# Antibody mutations against HlyU

The target is the transcriptional activator HlyU from Hyphomicrobiales: MSFLKSLFGRKEAKPAGPAGPLKSIEYKGFTIHATPFPEGGQQQLSGVIEKEIDGEMKSHRFIRADRFPGAEEAADFAIAKARQLIDEQGERLFK

We start from this antibody Fv, with VH and VL each numbered sequentially: VH: DVKLVESGGGLVKLGGSLKLSCAASGFTFSSYDMSWVRQTPEKRLELVAVIYNDGDLPYYPDTVKGRFTISRDNAQNTLYLQMSSLKSEDTALYYCARDSSSAFNGYDYWGQGTTLTVSS VL: DVVMTQTPLSLPVSLGDQASISCRSSQSLQFSKNINLLHWYLQKPGQSPKLLIYKASNRASGVPDRFSGSGSGTDFTLKISRVEAEDLGVYFCSQKYLDPYTFGGGTKLEIK

Predicted structure:
């Protein structure tokens, strides 16, 4: 990581810390944040889907019963499920 | 002891409606994702609908989307399937199935099923 | 949709025989290096399906060790080392990785 990337990282805010999303991707104009969290010694499947519509940021959070031994697996599954939700519902996610 | 008991099946005419129920006991119902899975007369198993424990948007395959609605009442430990615009292809034995609590581990408990017959 | 193809469709056996059932998926079911999201169910005559094997190789609670699952990606196998009468019925493979979740057509294990 270069010094310049570190400076721009502060302006772009932050590498995700433990409290932020573990992974984030763009998909069909939506932003997907994988947000697994600790639950009973495992990681609970959780994510947030966002899109700016008419100048307003819309978001949809989903939590699933699925639990994983590691946060990376939980995040990968959250992204996979978010893509399916977007394909199924599109902008209807926000109502 | 985990139990799932479906009810509400019967004979319905083409285009008709019917609501199925599944009574759950022996576990914390609100902590589990639930599904309806049907078995056709040819014995093929097909997913019908998925409902998540947090009340998020259900999933429906294209074969039933727009015609069926899955719902749950966590206070009554009951899963529902409201079916409308019924077609002959909907004739099947309908199972209530509990998703495993661990990492997509399949359906670990199934009810006995309730039969829907759609007649012309 | 992910197509699940089972072979054979019918598997006649004598009690005590080894049995082997194949399941092939039209798309990879490998989620990660060691995780394949392929499950096996047994439906005994007159009963509902019961989970037998999950994530390709893990036996569900109460399943005897004569049952074993293996495979990865698109090719999976269920083996029974010594068939007993209570093992008779229809075996289904299933995937819960890609929507919609799909099932194989079944393999009927029956006495010769």
């Amino acid at each position: 990581m270069s010094f310049l990337k570190s400076l721009f990282g502060r302006k772009e805010a932050k590498p995700a810390g433990p409290a932020g999303p573990l992974k984030s991707i763009e998909y069909k104009g939506f932003t997907i944040h994988a947000t697994p969290f600790p639950e009973g010694g495992q990681q609970q499947l959780s994510g947030v889907i966002e899109k700016e519509i008419d100048g307003e940021m819309k978001s949809h959070r989903f939590i699933r019963a699925d639990r994983f031994p590691g946060a990376e697996e939980a995040a990968d599954f959250a992204i996979a499920k978010a893509r399916q939700l977007i394909d199924e519902q599109g902008e209807r996610l926000f109502k | 002891d985990v139990k799932l008991v479906e009810s509400g099946g019967g004979l319905v005419k083409l285009g008709g409606s019917l609501k199925l129920s599944c009574a759950a006991s022996g576990f914390t119902f609100s902590s589990y994702d639930m599904s309806w899975v049907r078995q056709t007369p040819e014995k093929r198993l097909e997913l019908v609908a998925v409902i998540y424990n947090d009340g998020d948007l259900p999933y429906y395959p294209d074969t039933v989307k727009g015609r069926f609605t899955i719902s749950r009442d966590n206070a009554q430990n009951t899963l529902y399937l409201q079916m409308s615009s019924l077609k002959s292809e909907d004739t099947a034995l309908y199972y209530c199935a509990r998703d495993s609590s661990s990492a997509f581990n399949g359906y670990d408990y199934w009810g006995q099923g309730t039969t829907l017959t759609v007649s012309s | 949709d992910v197509v699940m193809t089972q072979t054979p469709l019918s598997l006649p056996v004598s009690l005590g025989d080894q049995a082997s059932i194949s399941c092939r998926s039209s798309q990879s079911l490998q989620f990660s290096k060691n995780i394949n999201l392929l499950h096996w169910y047994l439906q005994k005559p007159g009963q509902s399906p019961k989970l037998l094997i999950y994530k390709a190789s893990n036996r569900a609670s109460g399943v005897p060790d004569r049952f074993s699952g293996s495979g990865s990606g698109t090719d999976f196998t269920l083996k029974i080392s010594r068939v007993e009468a209570e093992d008779l019925g229809v075996y289904f493979c299933s995937q819960k990785y890609l929507d919609p979740y799909t099932f194989g057509g079944g393999t009927k294990l029956e006495i010769k």

Every structure and binding effect we discuss is computed, and none is measured.

## VH P to A at position 58

We begin with P to A at VH position 58, in CDR-H2, and the modelled interaction gets much stronger. The starting antibody has no reliable pose, whereas this variant docks with the A58 backbone hydrogen-bonded to target Q89. Removing proline frees a backbone NH and relaxes the chain, and either could help. This is our new baseline.

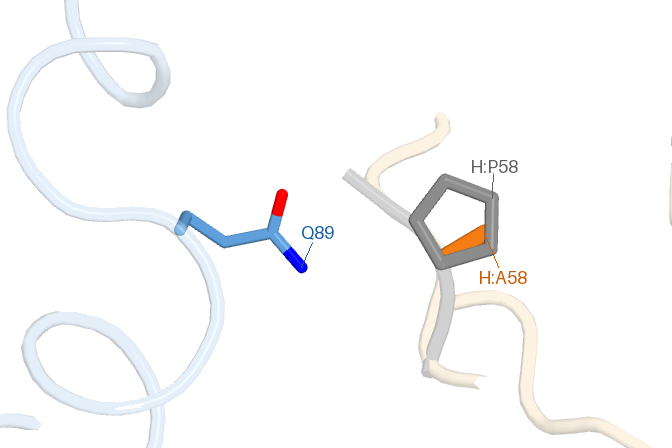
VH P to A at position 58 beside target Q89, with the old binder overlaid on the new pose, the old side chain gray, the new one orange and the target blue. Each close-up shows one of several predicted models, with close polar atoms joined by dashes; the discussion ignores those that don't recur across predictions.

## VL L to F at position 98

L to F at VL position 98, in CDR-L3, is computed to be unfavorable. Neither residue holds a steady target contact. Yet VH N53 and S102 stop packing against target R64, and VH A103 loses its backbone hydrogen bond to target D66. Perhaps the ring disturbs neighboring loops. We keep leucine.

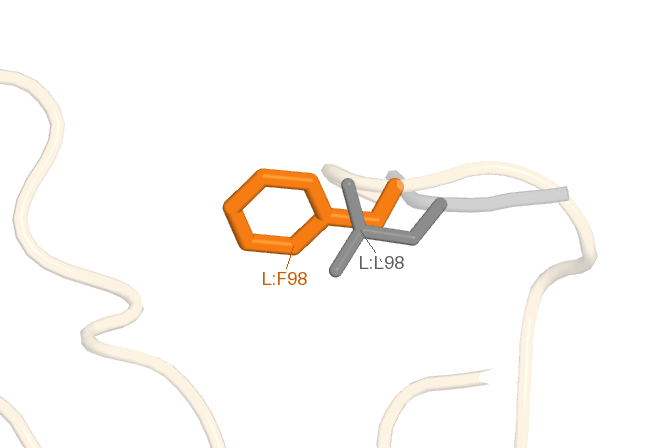
VL L to F at position 98, with no target residue near enough to draw.

## VH F to I at position 104

In CDR-H3, F to I at VH position 104 is predicted to destabilize the complex severely. The phenylalanine lies against target F77, A80, K81 and Q84, and with isoleucine no dependable pose remains. A shorter, branched side chain probably cannot cover this helical surface as a flat ring does. Phenylalanine stays.

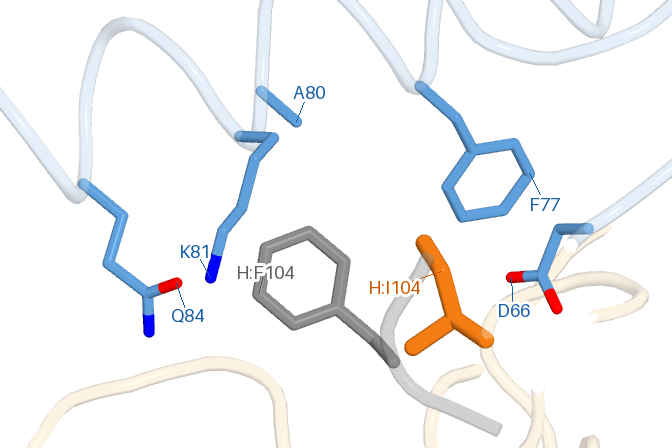
VH F to I at position 104, overlaid on the earlier pose near target F77, A80, K81 and Q84.

## VH D to S at position 56

With D to S at VH position 56, in CDR-H2, the modelled interaction gets much weaker. The aspartate has no lasting target contact, yet the variant cannot be docked with confidence. The contacts leave this unexplained, and we keep the baseline.

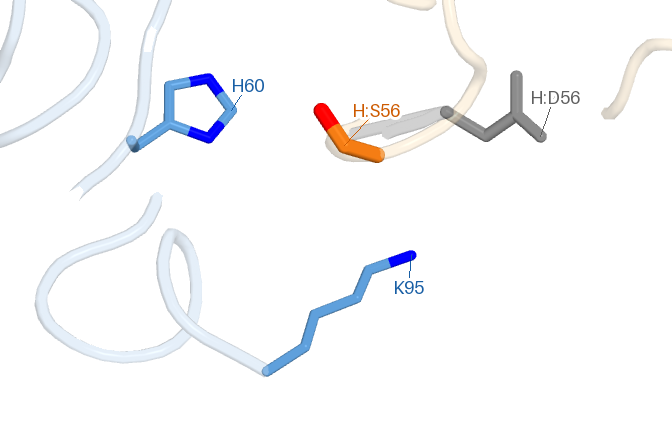
VH D to S at position 56, overlaid on the earlier pose near target H60 and K95.

## VH S to P at position 102

Next, S to P at VH position 102 is computed to be highly unfavorable. This CDR-H3 serine rests against target R64 and K81, and proline leaves the pose uncertain. Its ring may force a backbone shape that fits poorly here. We retain serine.

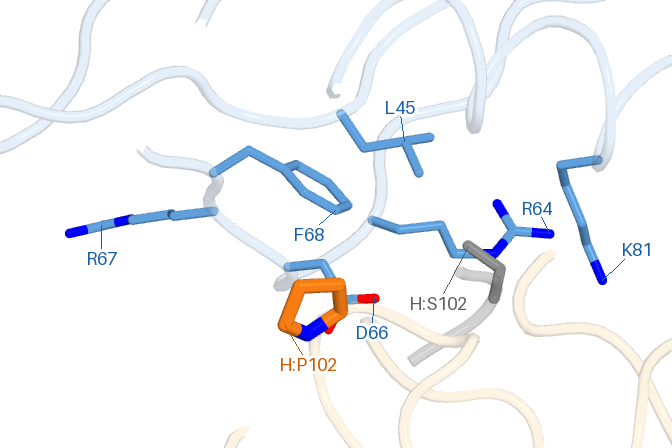
VH S to P at position 102, overlaid on the earlier pose near target R64, D66, R67 and K81.

## VH L to T at position 57 and N to G at position 105

Together, L to T at VH position 57 and N to G at VH position 105 are predicted to stabilize the complex. The pose shifts. Where L57 packed against target Q89 and L93, T57 hydrogen-bonds to target H60 and touches F62 and L85, a setting that suits its hydroxyl and methyl groups. VH N105 only grazed target D66, and glycine makes no steady contact.

Meanwhile, VH D33 trades a salt bridge with target K81 for packing and a hydrogen bond to the backbone at target A65, though it now sits near the negative target D66. VH Y32 leaves target A65, and VH Y52 loses its hydrogen bond to target E88. We cannot divide the credit, and both mutations enter the baseline.

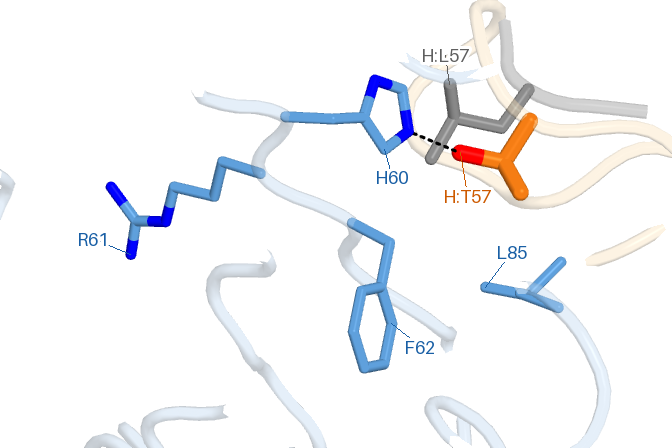
VH L to T at position 57 near target H60, F62 and L85, with the old binder overlaid on the new pose.

## VH D to S at position 56, on the shifted pose

On this baseline, D to S at VH position 56 is predicted to destabilize the complex greatly. Aspartate only brushes target H60, and serine brushes H60 and R61. The losses come next door, where VH Y52 stops packing on target I63 and VH D54 loses its hydrogen bonds to that residue's backbone. Serine may alter the loop's shape, so we leave it out.

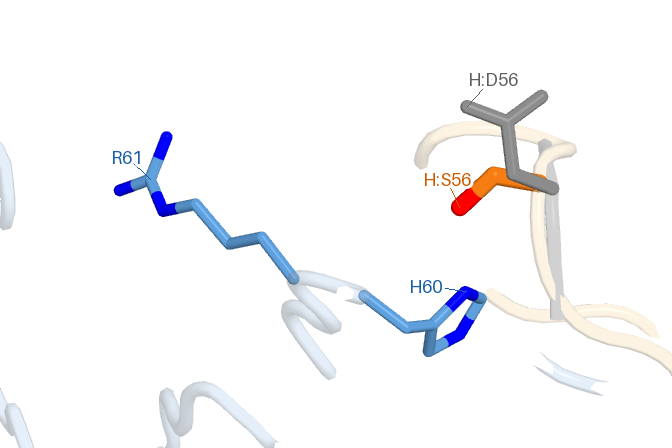
VH D to S at position 56 beside target H60 and R61.

## VH N to L at position 53

After N to L at VH position 53, the modelled interaction gets stronger. Both CDR-H2 side chains lie against target I63, R64 and A65. Leucine plausibly suits the nonpolar parts of this patch better than an amide does. The gain comes even though VH D54 gives up its packing and its backbone-to-backbone hydrogen bond with target I63. Leucine joins the baseline.

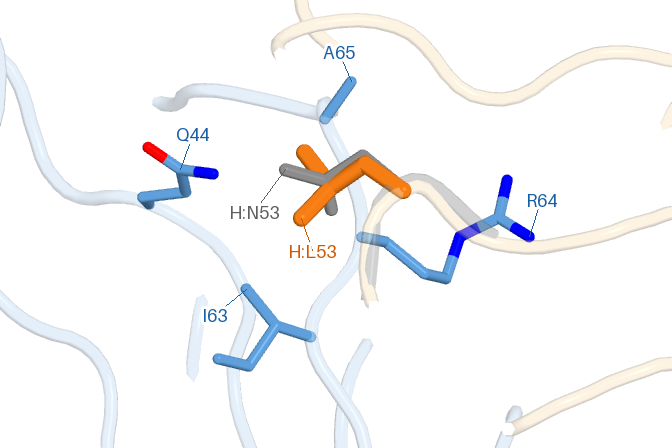
VH N to L at position 53 among target Q44, I63, R64 and A65.

## VL L to F at position 98, on the updated baseline

This time, L to F at VL position 98 leaves the modelled interaction about the same. Either residue just skims target Q84. Backbone hydrogen bonds disappear between VH A103 and target R67 and between VL D99 and target Q84, and VH K65 approaches the positive target R92. These changes sound costly, so contacts alone do not explain the tie. The baseline stands.

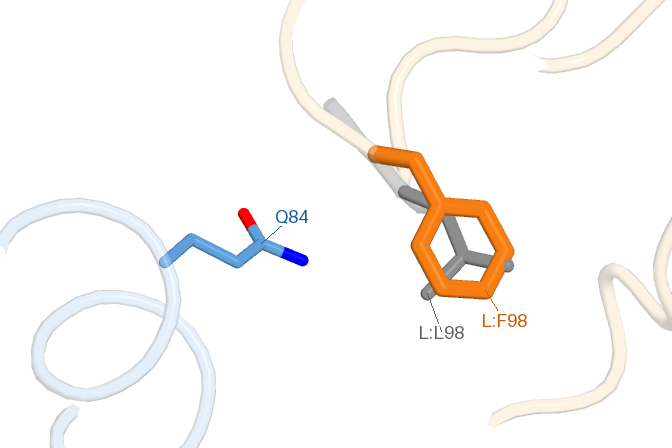
VL L to F at position 98 beside target Q84.

## VH D to T at position 99 and VL K to N at position 33

Pairing D to T at VH position 99 with K to N at VL position 33 is computed to be unfavorable. In CDR-H3, D99 forms a salt bridge with target R64, despite the nearby negative target D66. Neutral threonine holds no steady contact, although VH Y52 gains a hydrogen bond to that arginine. VL position 33 stays clear of the target throughout. The lost bridge is a plausible cause, and we adopt neither mutation.

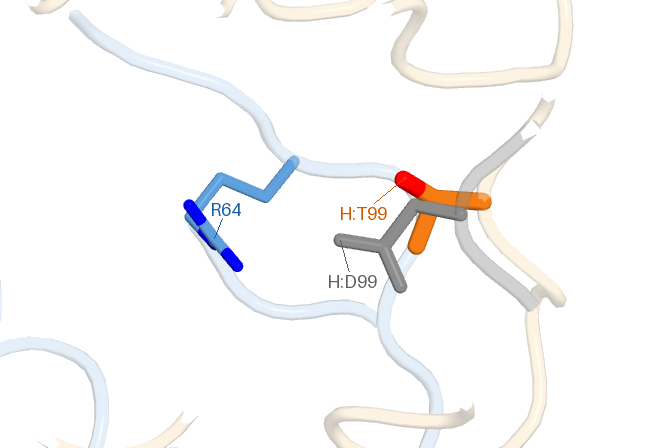
VH D to T at position 99 beside target R64.

## VL K to N at position 33

Alone, K to N at VL position 33 has essentially no predicted effect. Neither side chain at this CDR-L1 position engages the target steadily. That points to the VH mutation as the source of the previous loss. We keep lysine.

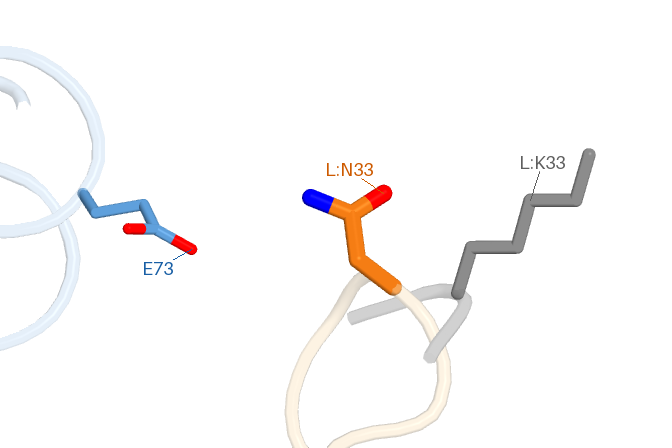
VL K to N at position 33 near target E73.

## VL Y to L at position 97

Y to L at VL position 97 is computed to be roughly neutral. This CDR-L3 residue hydrogen-bonds to target Q84 through its backbone, which leucine does equally. The ring appears dispensable, but with no gain the baseline is unchanged.

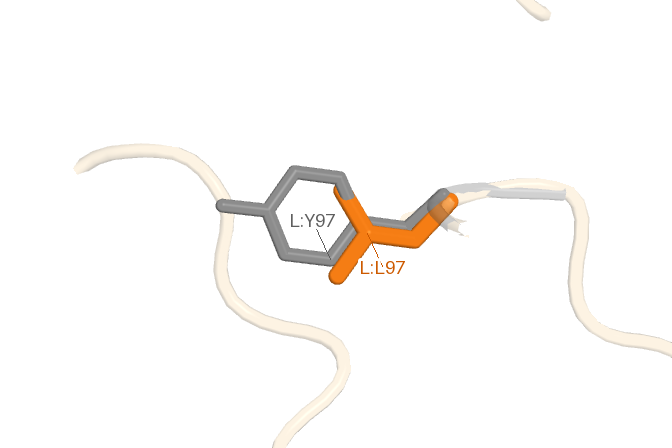
VL Y to L at position 97, with no target residue within drawing range.

## VH D to L at position 33

In CDR-H1, D to L at VH position 33 makes the modelled interaction far weaker. Aspartate packs against target R64 and A65, forms a salt bridge with the arginine and hydrogen-bonds to the alanine's backbone. Leucine can make neither polar bond, and no reliable pose survives. Those bonds apparently outweigh any repulsion from target D66, so aspartate stays.

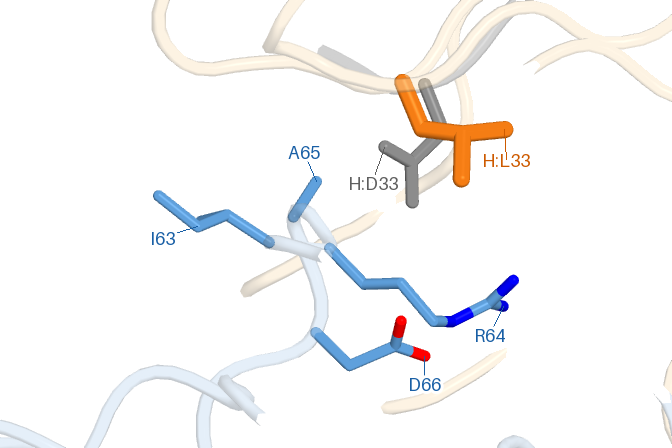
VH D to L at position 33 among target I63, R64, A65 and D66.

## VH Y to N at position 52 and VL L to M at position 98

Combining Y to N at VH position 52 with L to M at VL position 98 is predicted to destabilize the complex sharply. Tyrosine spreads across target F62, I63 and R64, which asparagine hardly reaches. VH D33 and T57 also lose packing on target A65 and F62, respectively, and VH D54 loses its hydrogen bond to target I63. Methionine, like leucine, only grazes target Q84. We suspect the missing ring, though no variant isolates it, and discard both mutations.

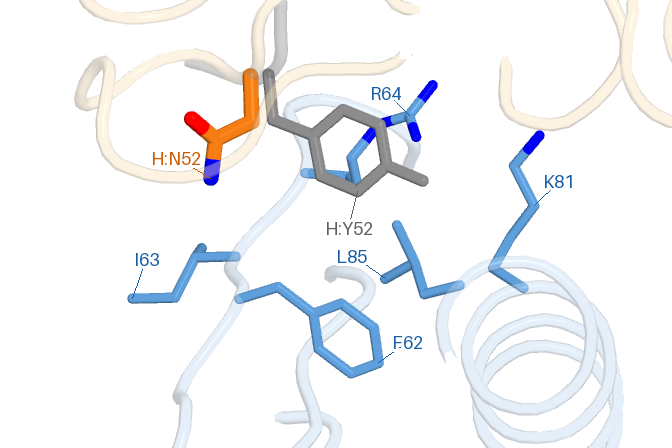
VH Y to N at position 52 near target F62, I63 and R64.

## VL Y to R at position 101

The modelled interaction gets weaker with Y to R at VL position 101. This CDR-L3 tyrosine hydrogen-bonds to target R64, while arginine puts a positive charge beside it and probably repels it. VH Y52 picks up a hydrogen bond to target R64, but VL D99 loses its backbone bond to target Q84. We keep tyrosine.

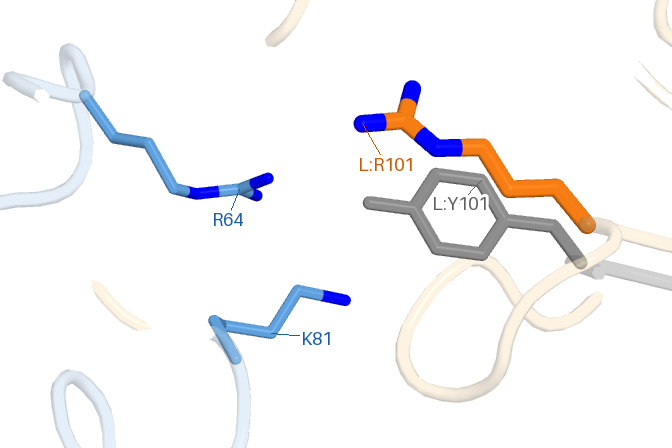
VL Y to R at position 101 near target R64 and K81.

## VH S to V at position 101

S to V at VH position 101 makes little computed difference. Both CDR-H3 residues form a backbone-to-backbone hydrogen bond with target R67, so the serine hydroxyl seems unnecessary. We stay with the baseline.

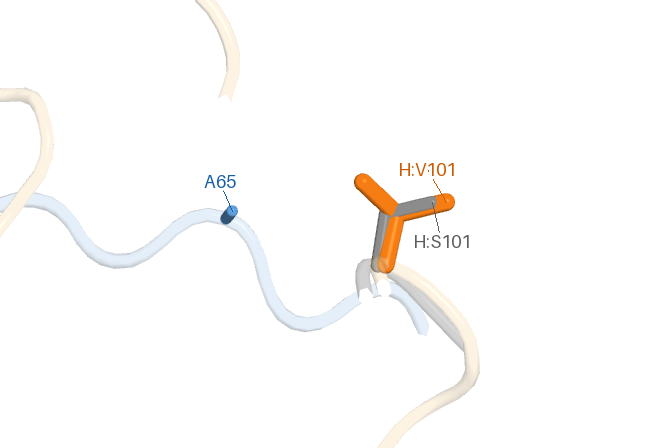
VH S to V at position 101 near target A65.

## VH D to A at position 56 and VL S to N at position 32

With D to A at VH position 56 and S to N at VL position 32, predicted stability is about unchanged. Before and after, the VH residue brushes target H60 and the VL residue brushes target E73. Since alanine is tolerated in this pair, lost charge alone seems unlikely to explain serine's penalty at position 56. Neither mutation is kept.

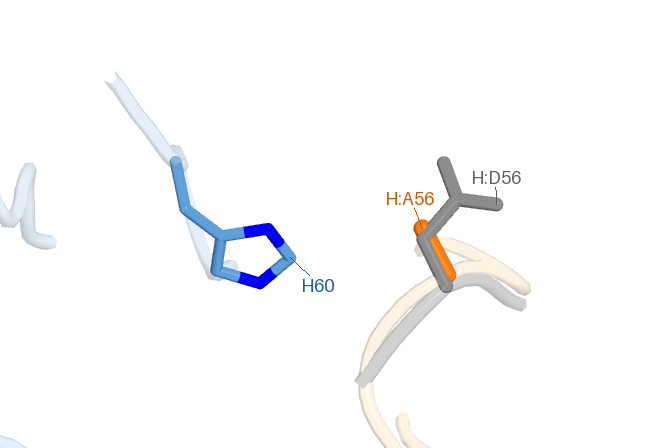
VH D to A at position 56 beside target H60.

## What the predictions favor against HlyU

Our best design carries four VH mutations: N to L at position 53, L to T at position 57, P to A at position 58 and N to G at position 105. It has a confident modelled interface and is predicted to bind far better than the start.

Its sequence is: VH: DVKLVESGGGLVKLGGSLKLSCAASGFTFSSYDMSWVRQTPEKRLELVAVIYLDGDTAYYPDTVKGRFTISRDNAQNTLYLQMSSLKSEDTALYYCARDSSSAFGGYDYWGQGTTLTVSS VL: DVVMTQTPLSLPVSLGDQASISCRSSQSLQFSKNINLLHWYLQKPGQSPKLLIYKASNRASGVPDRFSGSGSGTDFTLKISRVEAEDLGVYFCSQKYLDPYTFGGGTKLEIK

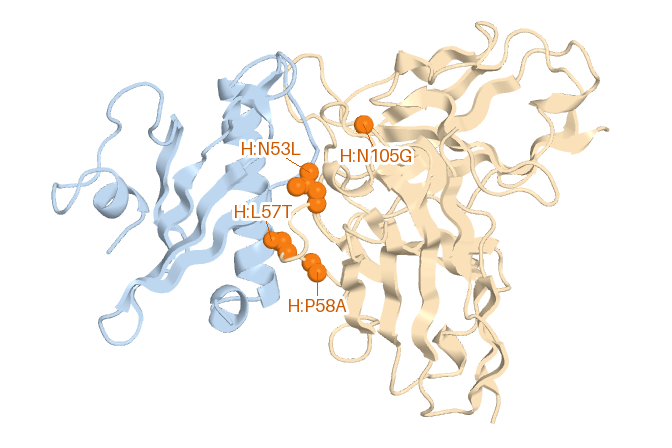
The whole final complex, with the target pale blue, the binder pale orange and the mutated side chains as orange spheres.

Around target R64, the predictions favor acidic side chains at VH positions 33 and 99 and a neutral hydrogen-bonding partner at VL position 101. Along target H60 to A65, they favor leucine at VH position 53 and probably an aromatic ring at 52 and threonine at 57, while VH D54 bonds to the target backbone.

On the helical surface, they favor a ring at VH position 104, which now meets target F77 and the loop residue F68. VL F31 and L37 also cover target F77. Salt bridges join VL D99 to target K81 and VH K65 to target E88, though no variant tests these four binder residues. VH A58 reaches target Q89 through its backbone. VH position 101 and VL position 97 also bind through the backbone, and each tolerates the substitution tried.

The predictions argue against proline at VH positions 58 and 102, serine at VH position 56, and removing an acid or adding a positive charge beside target R64.